Our target is a thiol-disulfide isomerase or thioredoxin from Streptosporangiales, and the sequence used here may be a single domain of the protein.

Target sequence: MTGPTIDEIGGPRGERATLVLFSTAFCAPCRATRRVLNEVAAIVSGVAVVEVDAESRLDLVRGLDVTSTPTVLVLDGAGAIVKRASGQPRKIDVIAALGAV

The starting design is a minibinder of 94 residues: SSELEEILEEIFRLLEENSGVSPDEVADKYEEVIAKFIGLEEFKRKFEEFLKKLVERLREKDEEDDDRVLKALALFVMVYRELKRRLEERERRQ

The two are predicted to dock like this:
Amino acid sequence: MTGPTIDEIGGPRGERATLVLFSTAFCAPCRATRRVLNEVAAIVSGVAVVEVDAESRLDLVRGLDVTSTPTVLVLDGAGAIVKRASGQPRKIDVIAALGAV
Amino acid sequence: SSELEEILEEIFRLLEENSGVSPDEVADKYEEVIAKFIGLEEFKRKFEEFLKKLVERLREKDEEDDDRVLKALALFVMVYRELKRRLEERERRQ
């Protein structure tokens, strides 16, 4: 099965990269991760942040094998997934991951 | 090799000292030197190894939350992406 494209995920597309956050309600690490991703997008031009409610998008959760929240996917400019991380990332690690796009 | 590491260190220091320089300007300066000594796949491997060590070093110095350092790292990553693109193009032409 081909994985979902950025079109299937929805939301804004970044010229350089898209950071996709899978989250749920009542999740403090998800809120912290959202802040980190938004701060990275403010530093690096051409980066969009898209948040996916895992409970509302079980199709994506199953299709991409997302097993926990928060989970962050790093998509390149073409919308291909180049990195994935489970758990709350540090800002420096997110920036470094953009080297893979 | 150690020459590439010295070049990458020089690039990062340049970006730390000059937040206004563009990734294209840096890539213009270093593309030919890098292309003469290393192919694309080894460059990617060596860069990723260097980046991992650099991130670890910045964390050990408690610099991982310094905005100036994070902006320099972001520029460094963008320089890498541009150099990678240029090396890909060179290999396609050969």
């Amino acid at each position: 099965m081909t994985g979902p494209t950025i079109d299937e995920i929805g939301g804004p597309r970044g010229e350089r990269a898209t950071l996709v956050l899978f989250s749920t309600a009542f999740c403090a690490p998800c809120r912290a991760t959202r802040r980190v991703l938004n701060e990275v997008a403010a530093i690096v031009s051409g980066v969009a942040v898209v948040e996916v409610d895992a409970e509302s998008r079980l199709d994506l959760v199953r299709g991409l094998d997302v097993t926990s929240t928060p989970t962050v996917l790093v998509l390149d400019g073409a919308g291909a997934i180049v990195k994935r991380a489970s758990g709350q990332p540090r800002k420096i690690d997110v920036i470094a991951a953009l080297g893979a796009v | 090799s150690s020459e590439l590491e010295e070049i990458l260190e020089e690039i990062f220091r340049l970006l730390e000292e000059n937040s206004g320089v563009s990734p294209d300007e840096v890539a213009d300066k270093y593309e030919e030197v890098i292309a003469k000594f290393i192919g694309l796949e080894e460059f990617k491997r060596k860069f990723e190894e260097f980046l991992k060590k650099l991130v670890e070093r910045l964390r050990e110095k408690d610099e991982e939350d310094d905005d100036r350092v994070l902006k320099a790292l972001a520029l460094f990553v963008m320089v890498y992406r541009e150099l990678k693109r240029r090396l890909e193009e060179r290999e396609r032409r050969q």

The site centers on a target helix carrying the nonpolar I92, I95, A96 and L98, followed by G99, with the charged R90, K91 and D93 at its beginning. Nearby lie R16 and the stretch I43, V44 and S45. The binder meets the site with its third and fourth helices and the loop between them. Every complex we discuss is a computer model, and every binding outcome is a prediction drawn from those models.

## Positions 64 and 70

We begin with E to L at position 64 and L to F at position 70. This variant is predicted to bind much more weakly than the starting design. Originally, the binder's loop residue E64 forms a salt bridge with target R90, while L70, in the fourth helix, rests against target K91, I92 and I95. Leucine cannot keep that bridge, and phenylalanine needs more room, but the variant has no reliable modeled placement to tell us which matters.

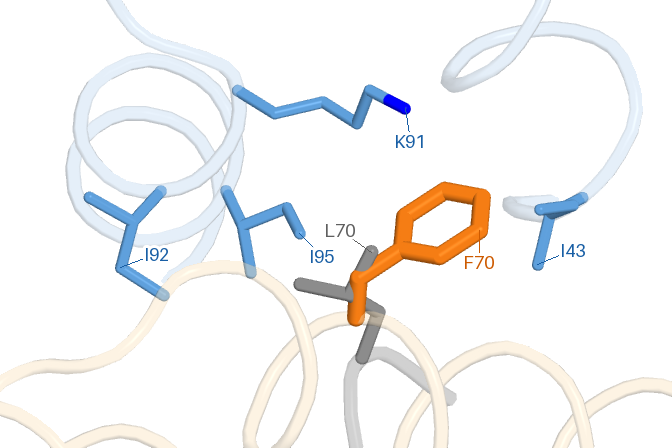
L to F at binder position 70 beside target I43, K91, I92 and I95, with the old side chain gray, the new one orange and target residues blue. Each close-up shows one of several predicted models, with close polar atoms joined by dashes; the text goes by what most predictions agree on, which may be fewer bonds.

## Positions 64 and 73

Now E to L at position 64 comes with L to I at position 73. Predicted binding is greatly reduced. L64 makes no lasting contact, so the bridge to target R90 is gone. In the fourth helix, L73 reached both target I92 and I95, whereas isoleucine, branching closer to the backbone, reaches only I92. Binder L58 and R59 also lose their hold on I92.

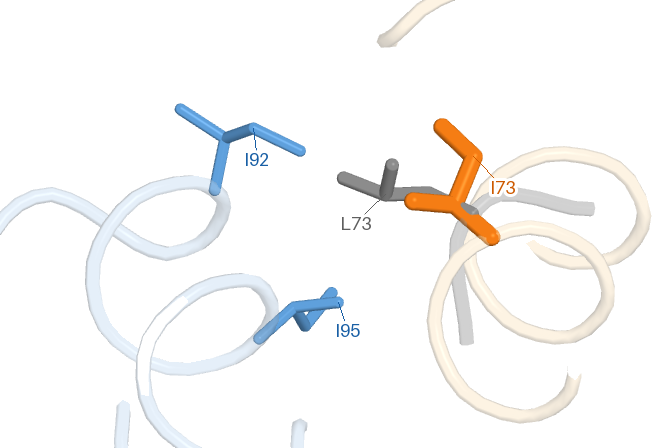
L to I at binder position 73, with target I92 and I95.

## Positions 70 and 74

With L to W at position 70 and A to M at position 74, the binder is predicted to bind far more weakly. A74, one helical turn beyond L70, only grazes target I43, V44 and I95. Enlarging both side chains may overcrowd this face, although the modeled complex is too uncertain to show it.

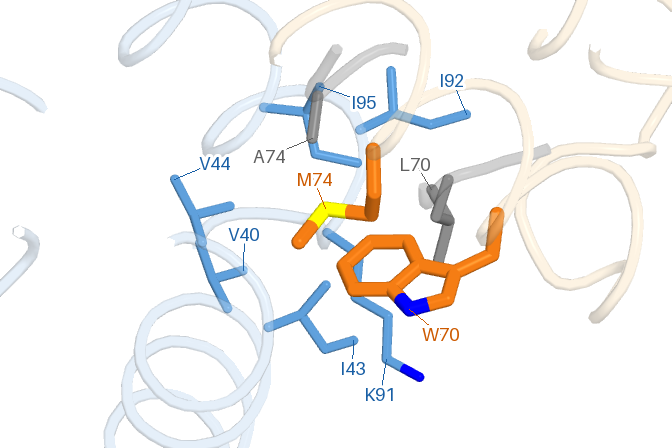
L to W at binder position 70 and A to M at position 74, with target V40, I43, V44, K91, I92 and I95.

## Positions 59 and 70

Next we have R to E at position 59 and L to F at position 70, and predicted binding falls sharply. R59, in the third helix, pairs with target D93 but sits near the positive R90. Glutamate reverses the problem, pairing with R90 while lying near the negative D93. F70 retains the leucine's partners, but binder E64 loses target I92 and binder K84 loses its hydrogen bond to the G99 backbone.

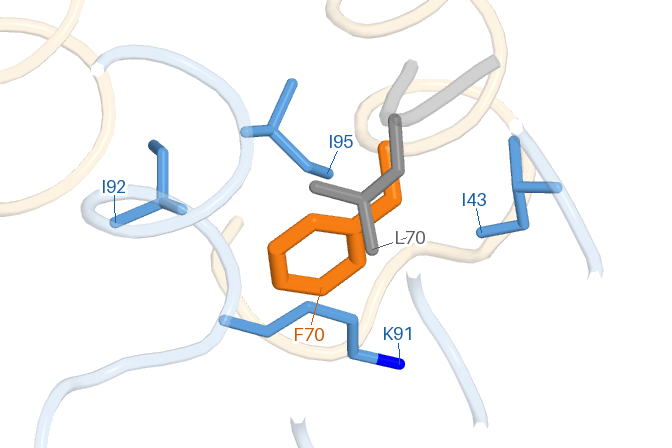
L to F at binder position 70, with target I43, K91, I92 and I95.

## Positions 21 and 48

This variant carries V to A at position 21 and E to Q at position 48. It is predicted to bind more tightly and becomes the best design so far, with both substitutions carried forward.

Position 21 is in a loop and holds no target contact either way. In the third helix, E48 had no lasting partner, but Q48 hydrogen bonds to the backbone of target G99. An amide can donate to a backbone carbonyl, as a charged glutamate cannot, which plausibly helps. Binder A74, V77 and M78 also gain contact with target I43, G99 and V44, respectively, while R59 and Y80 give up some packing.

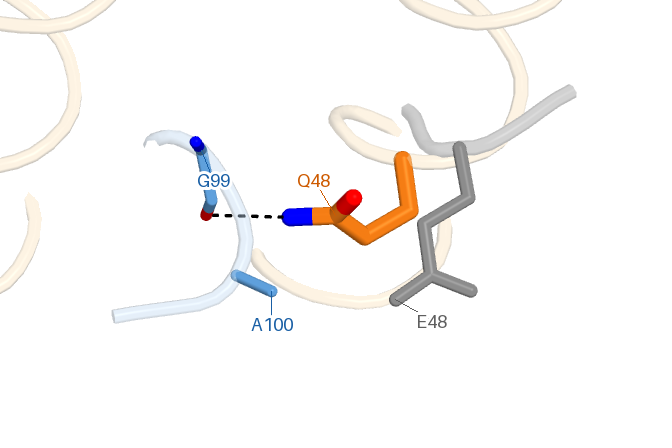
E to Q at binder position 48, with target G99 and A100.

## Positions 55 and 70

V to T at position 55, together with L to F at position 70, leaves predicted binding far below that of the best design so far. V55 lies against target I92, and the more polar threonine only brushes it. F70 spreads toward target V40 and I43 but leaves I92, as does binder L58. The new contacts appear to be poor compensation for uncovering that isoleucine.

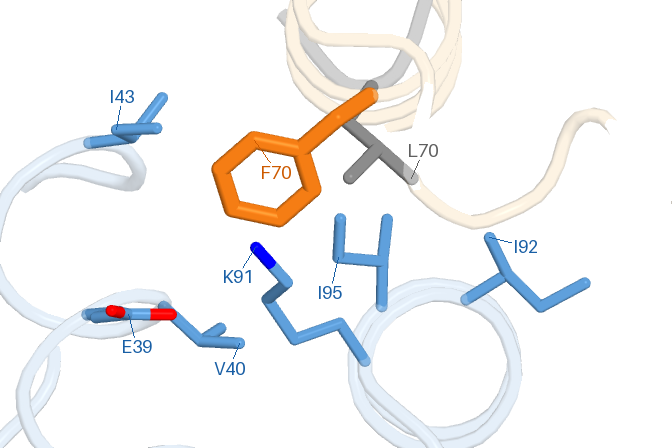
L to F at binder position 70, with target E39, V40, I43, K91, I92 and I95.

## Positions 59 and 77

Here the substitutions are R to P at position 59 and V to A at position 77. The variant is predicted to bind much more weakly. Proline loses the salt bridge to target D93 and may distort the third helix, which could explain why binder E64 lets go of R90 and I92. In the fourth helix, V77 covered target L98 and G99, while the shorter alanine hardly reaches G99.

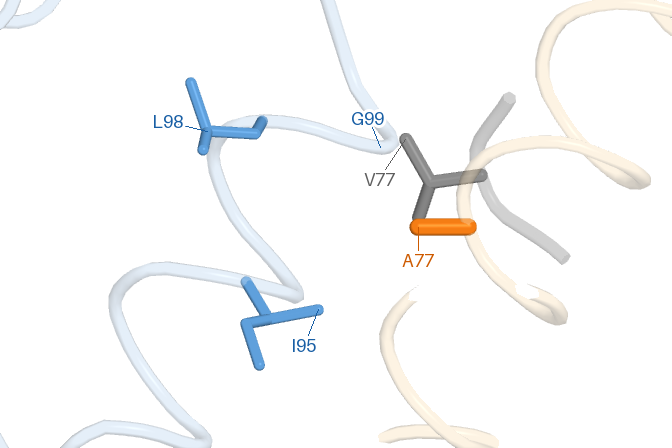
V to A at binder position 77, with target I95, L98 and G99.

## Positions 48 and 77

Consider Q to N at position 48 with V to M at position 77. Predicted binding is strongly reduced. Asparagine keeps the amide but is one carbon shorter, and the hydrogen bond to target G99 disappears. Methionine touches G99 but loses L98, so extra length does not seem to replace valine's compact fit.

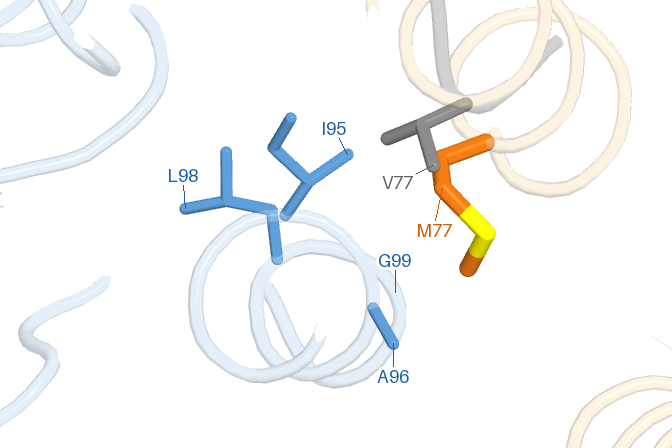
V to M at binder position 77, with target I95, A96, L98 and G99.

## Positions 51 and 73

For L to T at position 51 and L to Y at position 73, the prediction is much weaker binding. L51, in the third helix, leans on target A96, and the small, polar threonine loses that contact. Y73 still meets target I92 and I95, but its bulk may shift the helices. Binder A74 and V77 move onto I95, while Q48 loses its bond to G99 and L58 leaves I92.

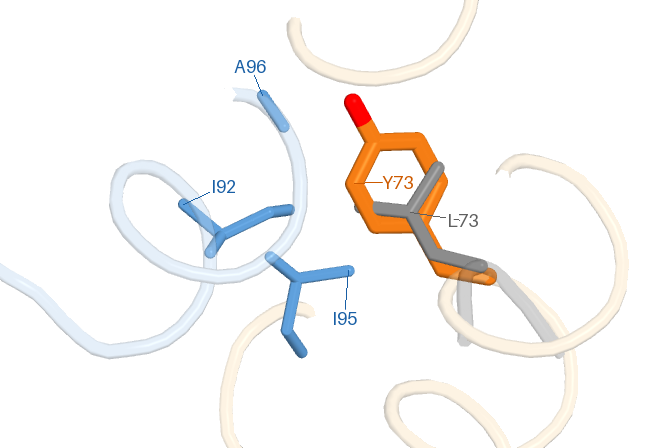
L to Y at binder position 73, with target I92, I95 and A96.

## Positions 51 and 67

We turn to L to Y at position 51 and D to E at position 67. This variant is predicted to bind far more weakly. Yet Y51 keeps target A96, adds G99 and hydrogen bonds to the I95 backbone. E67, in the fourth helix, forms a salt bridge with target K91, which aspartate scarcely reached. Binder K84 loses a backbone hydrogen bond to target V101, but the contacts do not account for so large a drop.

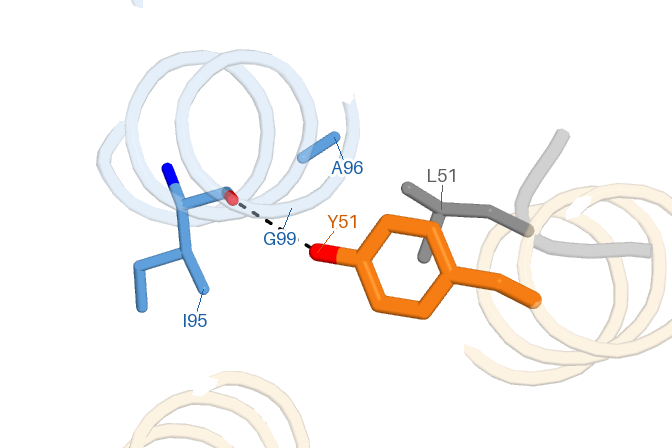
L to Y at binder position 51, with target I95, A96 and G99.

## Positions 67 and 71

When D to E at position 67 is paired with K to R at position 71, predicted binding is essentially unchanged, and neither is kept. D67 and K71 only skim target K91 and I43, and their replacements make no persistent contact. Since E67 is tolerated here, tyrosine at 51 is the likelier cause of the previous drop.

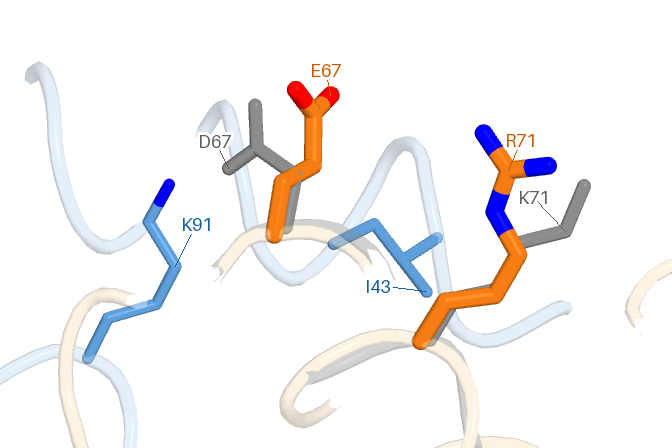
D to E at binder position 67 and K to R at position 71, with target I43 and K91.

## Positions 58 and 70

L to V at position 58 and L to F at position 70 give a large reduction in predicted binding. The smaller V58 still touches target I92, but F70 again trades I92 for V40 and I43. Every variant containing F70 has fared badly, which suggests that the ring fits poorly, though it is never tested alone.

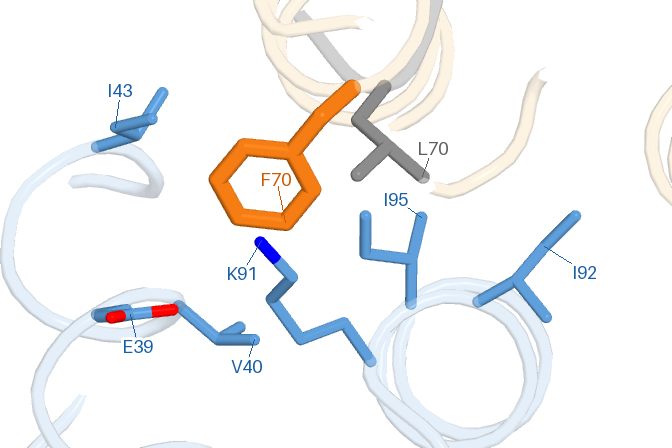
L to F at binder position 70, with target E39, V40, I43, K91, I92 and I95.

## Positions 64 and 73 revisited

With E to A at position 64 and L to W at position 73, the binder is predicted to bind much more weakly. Alanine removes the charge that pairs with target R90, and tryptophan puts a double ring where leucine fits against I92 and I95. Either could be disruptive, and the model yields no dependable arrangement to inspect.

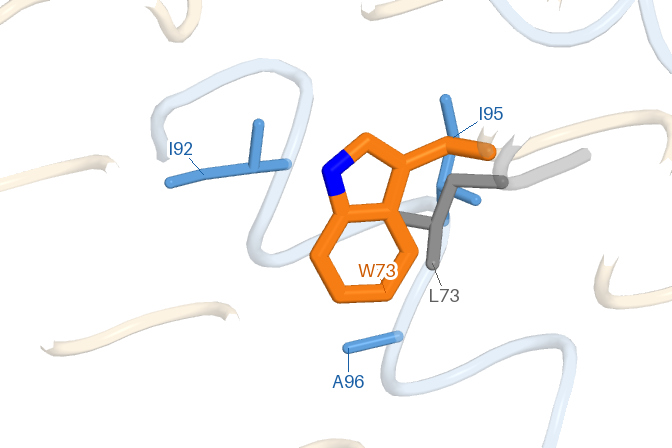
L to W at binder position 73, with target I92, I95 and A96.

## Positions 4 and 78

Now take L to M at position 4 and M to Q at position 78. Predicted binding is improved, and both substitutions pass into a new best design so far.

Position 4, in the first helix, has no regular contact before or after. M78, in the fourth helix, lay against target R16 and V44. Glutamine keeps V44 and adds hydrogen bonds to the backbones of I43 and S45 and to the S45 side chain. This edge of the site offers polar groups that an amide can satisfy, the likely source of the gain, even as binder V77 loses target L98.

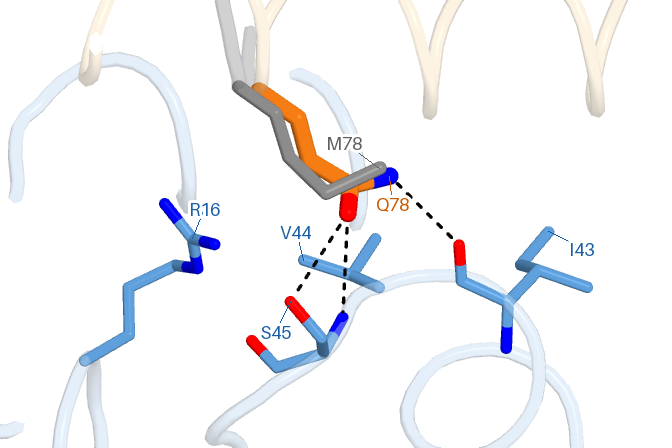
M to Q at binder position 78, with target R16, I43, V44 and S45.

## Positions 47 and 74

The next variant has F to Q at position 47 and A to I at position 74, and it is predicted to bind far more weakly. F47 makes only glancing contact with target G99, while A74 sits against I43. Isoleucine may be too large there, or losing phenylalanine may unsettle the binder itself. With no trustworthy model of the complex, both remain guesses.

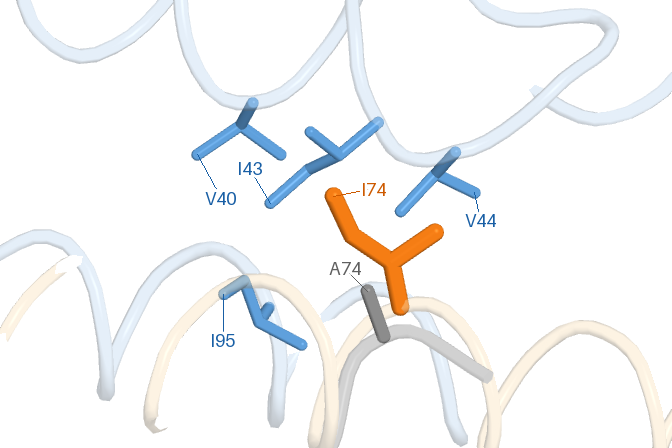
A to I at binder position 74, with the variant laid onto the earlier design's pose beside target V40, I43, V44 and I95.

## Positions 70 and 78

After L to I at position 70 and Q to L at position 78, predicted binding is reduced. I70 keeps target K91 but loses I92 and I95, despite being leucine's isomer. L78 touches target R16 but cannot make glutamine's hydrogen bonds. Binder A74 and V77 pick up I95, which may soften the loss.

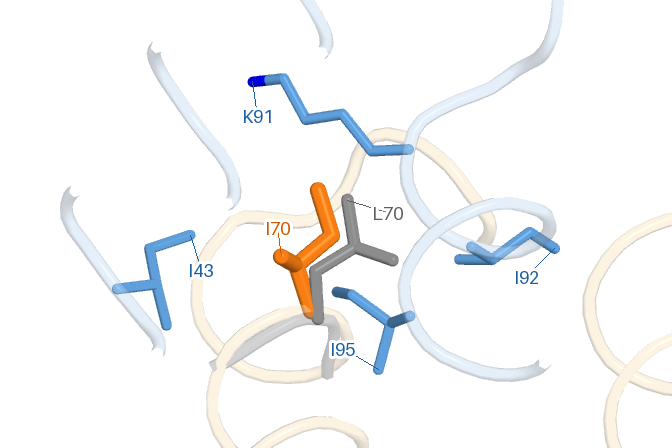
L to I at binder position 70, with target I43, K91, I92 and I95.

## Positions 47 and 51

F to Y at position 47 comes with L to M at position 51, and predicted binding drops steeply. Locally little changes: Y47 still only grazes target G99, and M51 still meets A96. However, binder Q48 and Q78 lose their hydrogen bonds to the G99 and I43 backbones, and V77 moves from G99 to I95. These conservative substitutions may disturb how the helices sit.

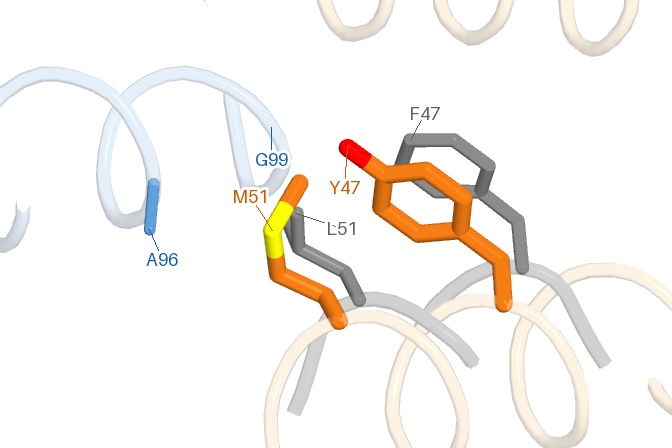
L to M at binder position 51 and F to Y at position 47, with target A96 and G99.

## Positions 59 and 81

Here we have R to Y at position 59 and R to G at position 81. The variant is predicted to bind more tightly, so it becomes the best design so far and both substitutions stay.

R59 offered a salt bridge to target D93. Tyrosine hydrogen bonds to D93 instead and lays its uncharged ring against R90, I92 and D93. In the fourth helix, glycine removes a positive charge that sat near target R16. Binder Q78 now contacts R16, and V77 regains L98. Better packing and less repulsion may both contribute, and we cannot separate them.

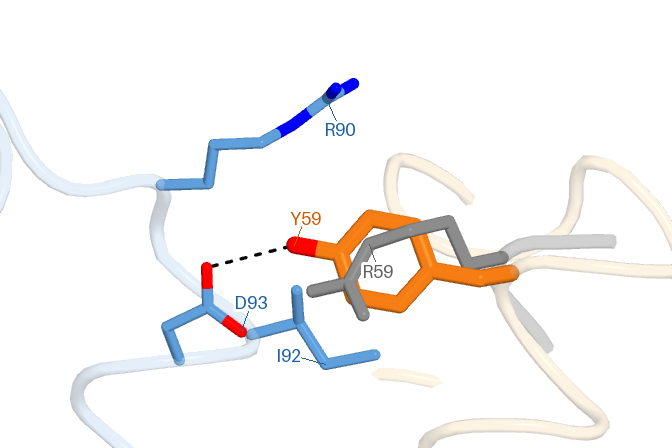
R to Y at binder position 59, with target R90, I92 and D93.

## Positions 51 and 74

With L to A at position 51 and A to V at position 74, predicted binding is greatly reduced. A51 no longer reaches target A96. V74 adds V44 and I95 to alanine's contact with I43, but binder Y59 comes away from I92 and D93. Shrinking one side chain while enlarging the other may tilt the binder.

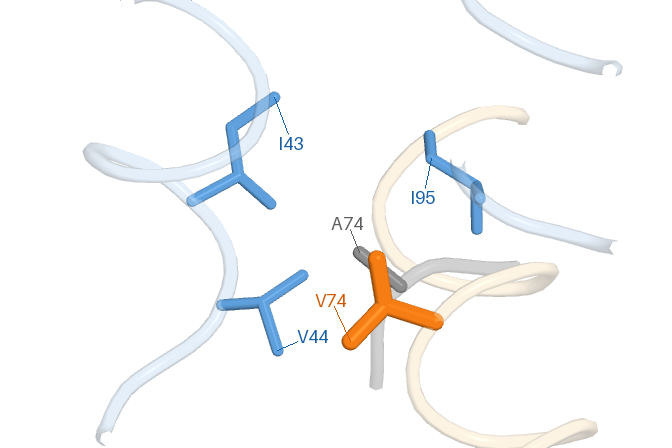
A to V at binder position 74, with target I43, V44 and I95.

## What this target wants

The best design overall carries M4, A21, Q48, Y59, Q78 and G81. It is predicted to bind much more tightly than the starting design, and its interface is modeled with confidence.

Final sequence: SSEMEEILEEIFRLLEENSGASPDEVADKYEEVIAKFIGLEEFKRKFQEFLKKLVERLYEKDEEDDDRVLKALALFVQVYGELKRRLEERERRQ

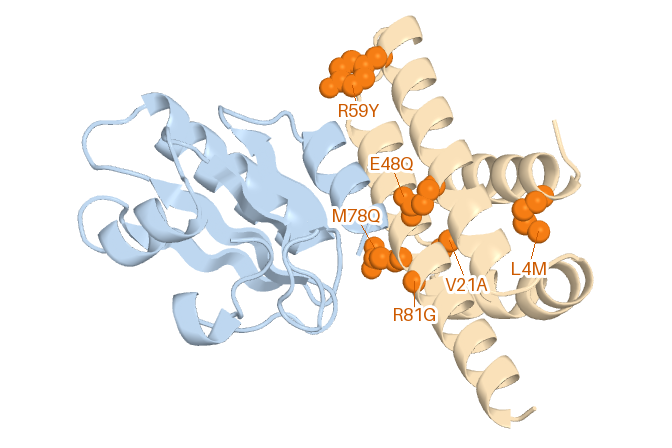
The whole final complex, with the target pale blue, the binder pale orange and side chains that differ from the start as orange spheres.

The predictions favor a closely fitted aliphatic center. Binder V55, L58, L70 and L73 surround target I92, with the last two also covering I95. L51 meets target A96, V77 covers L98 and G99, and the small A74 sits against I43.

Around that center, they favor polar groups with the right reach: glutamine at binder position 48 for the target G99 backbone, glutamine at 78 for I43 and S45, and K84 for the V101 backbone. Tyrosine at 59 suits the mixed surface of target R90, I92 and D93, while the acidic binder loop residues E64 and D65 pair with R90.

They argue against aromatic rings at binder positions 51, 70 and 73, larger residues at 74, shorter ones at 51 and 77, and loss of the acid at 64. A positive charge facing target R16 also looks best avoided. Because the substitutions came in pairs, each preference is an inference, but throughout, added contacts are no guarantee of tighter predicted binding.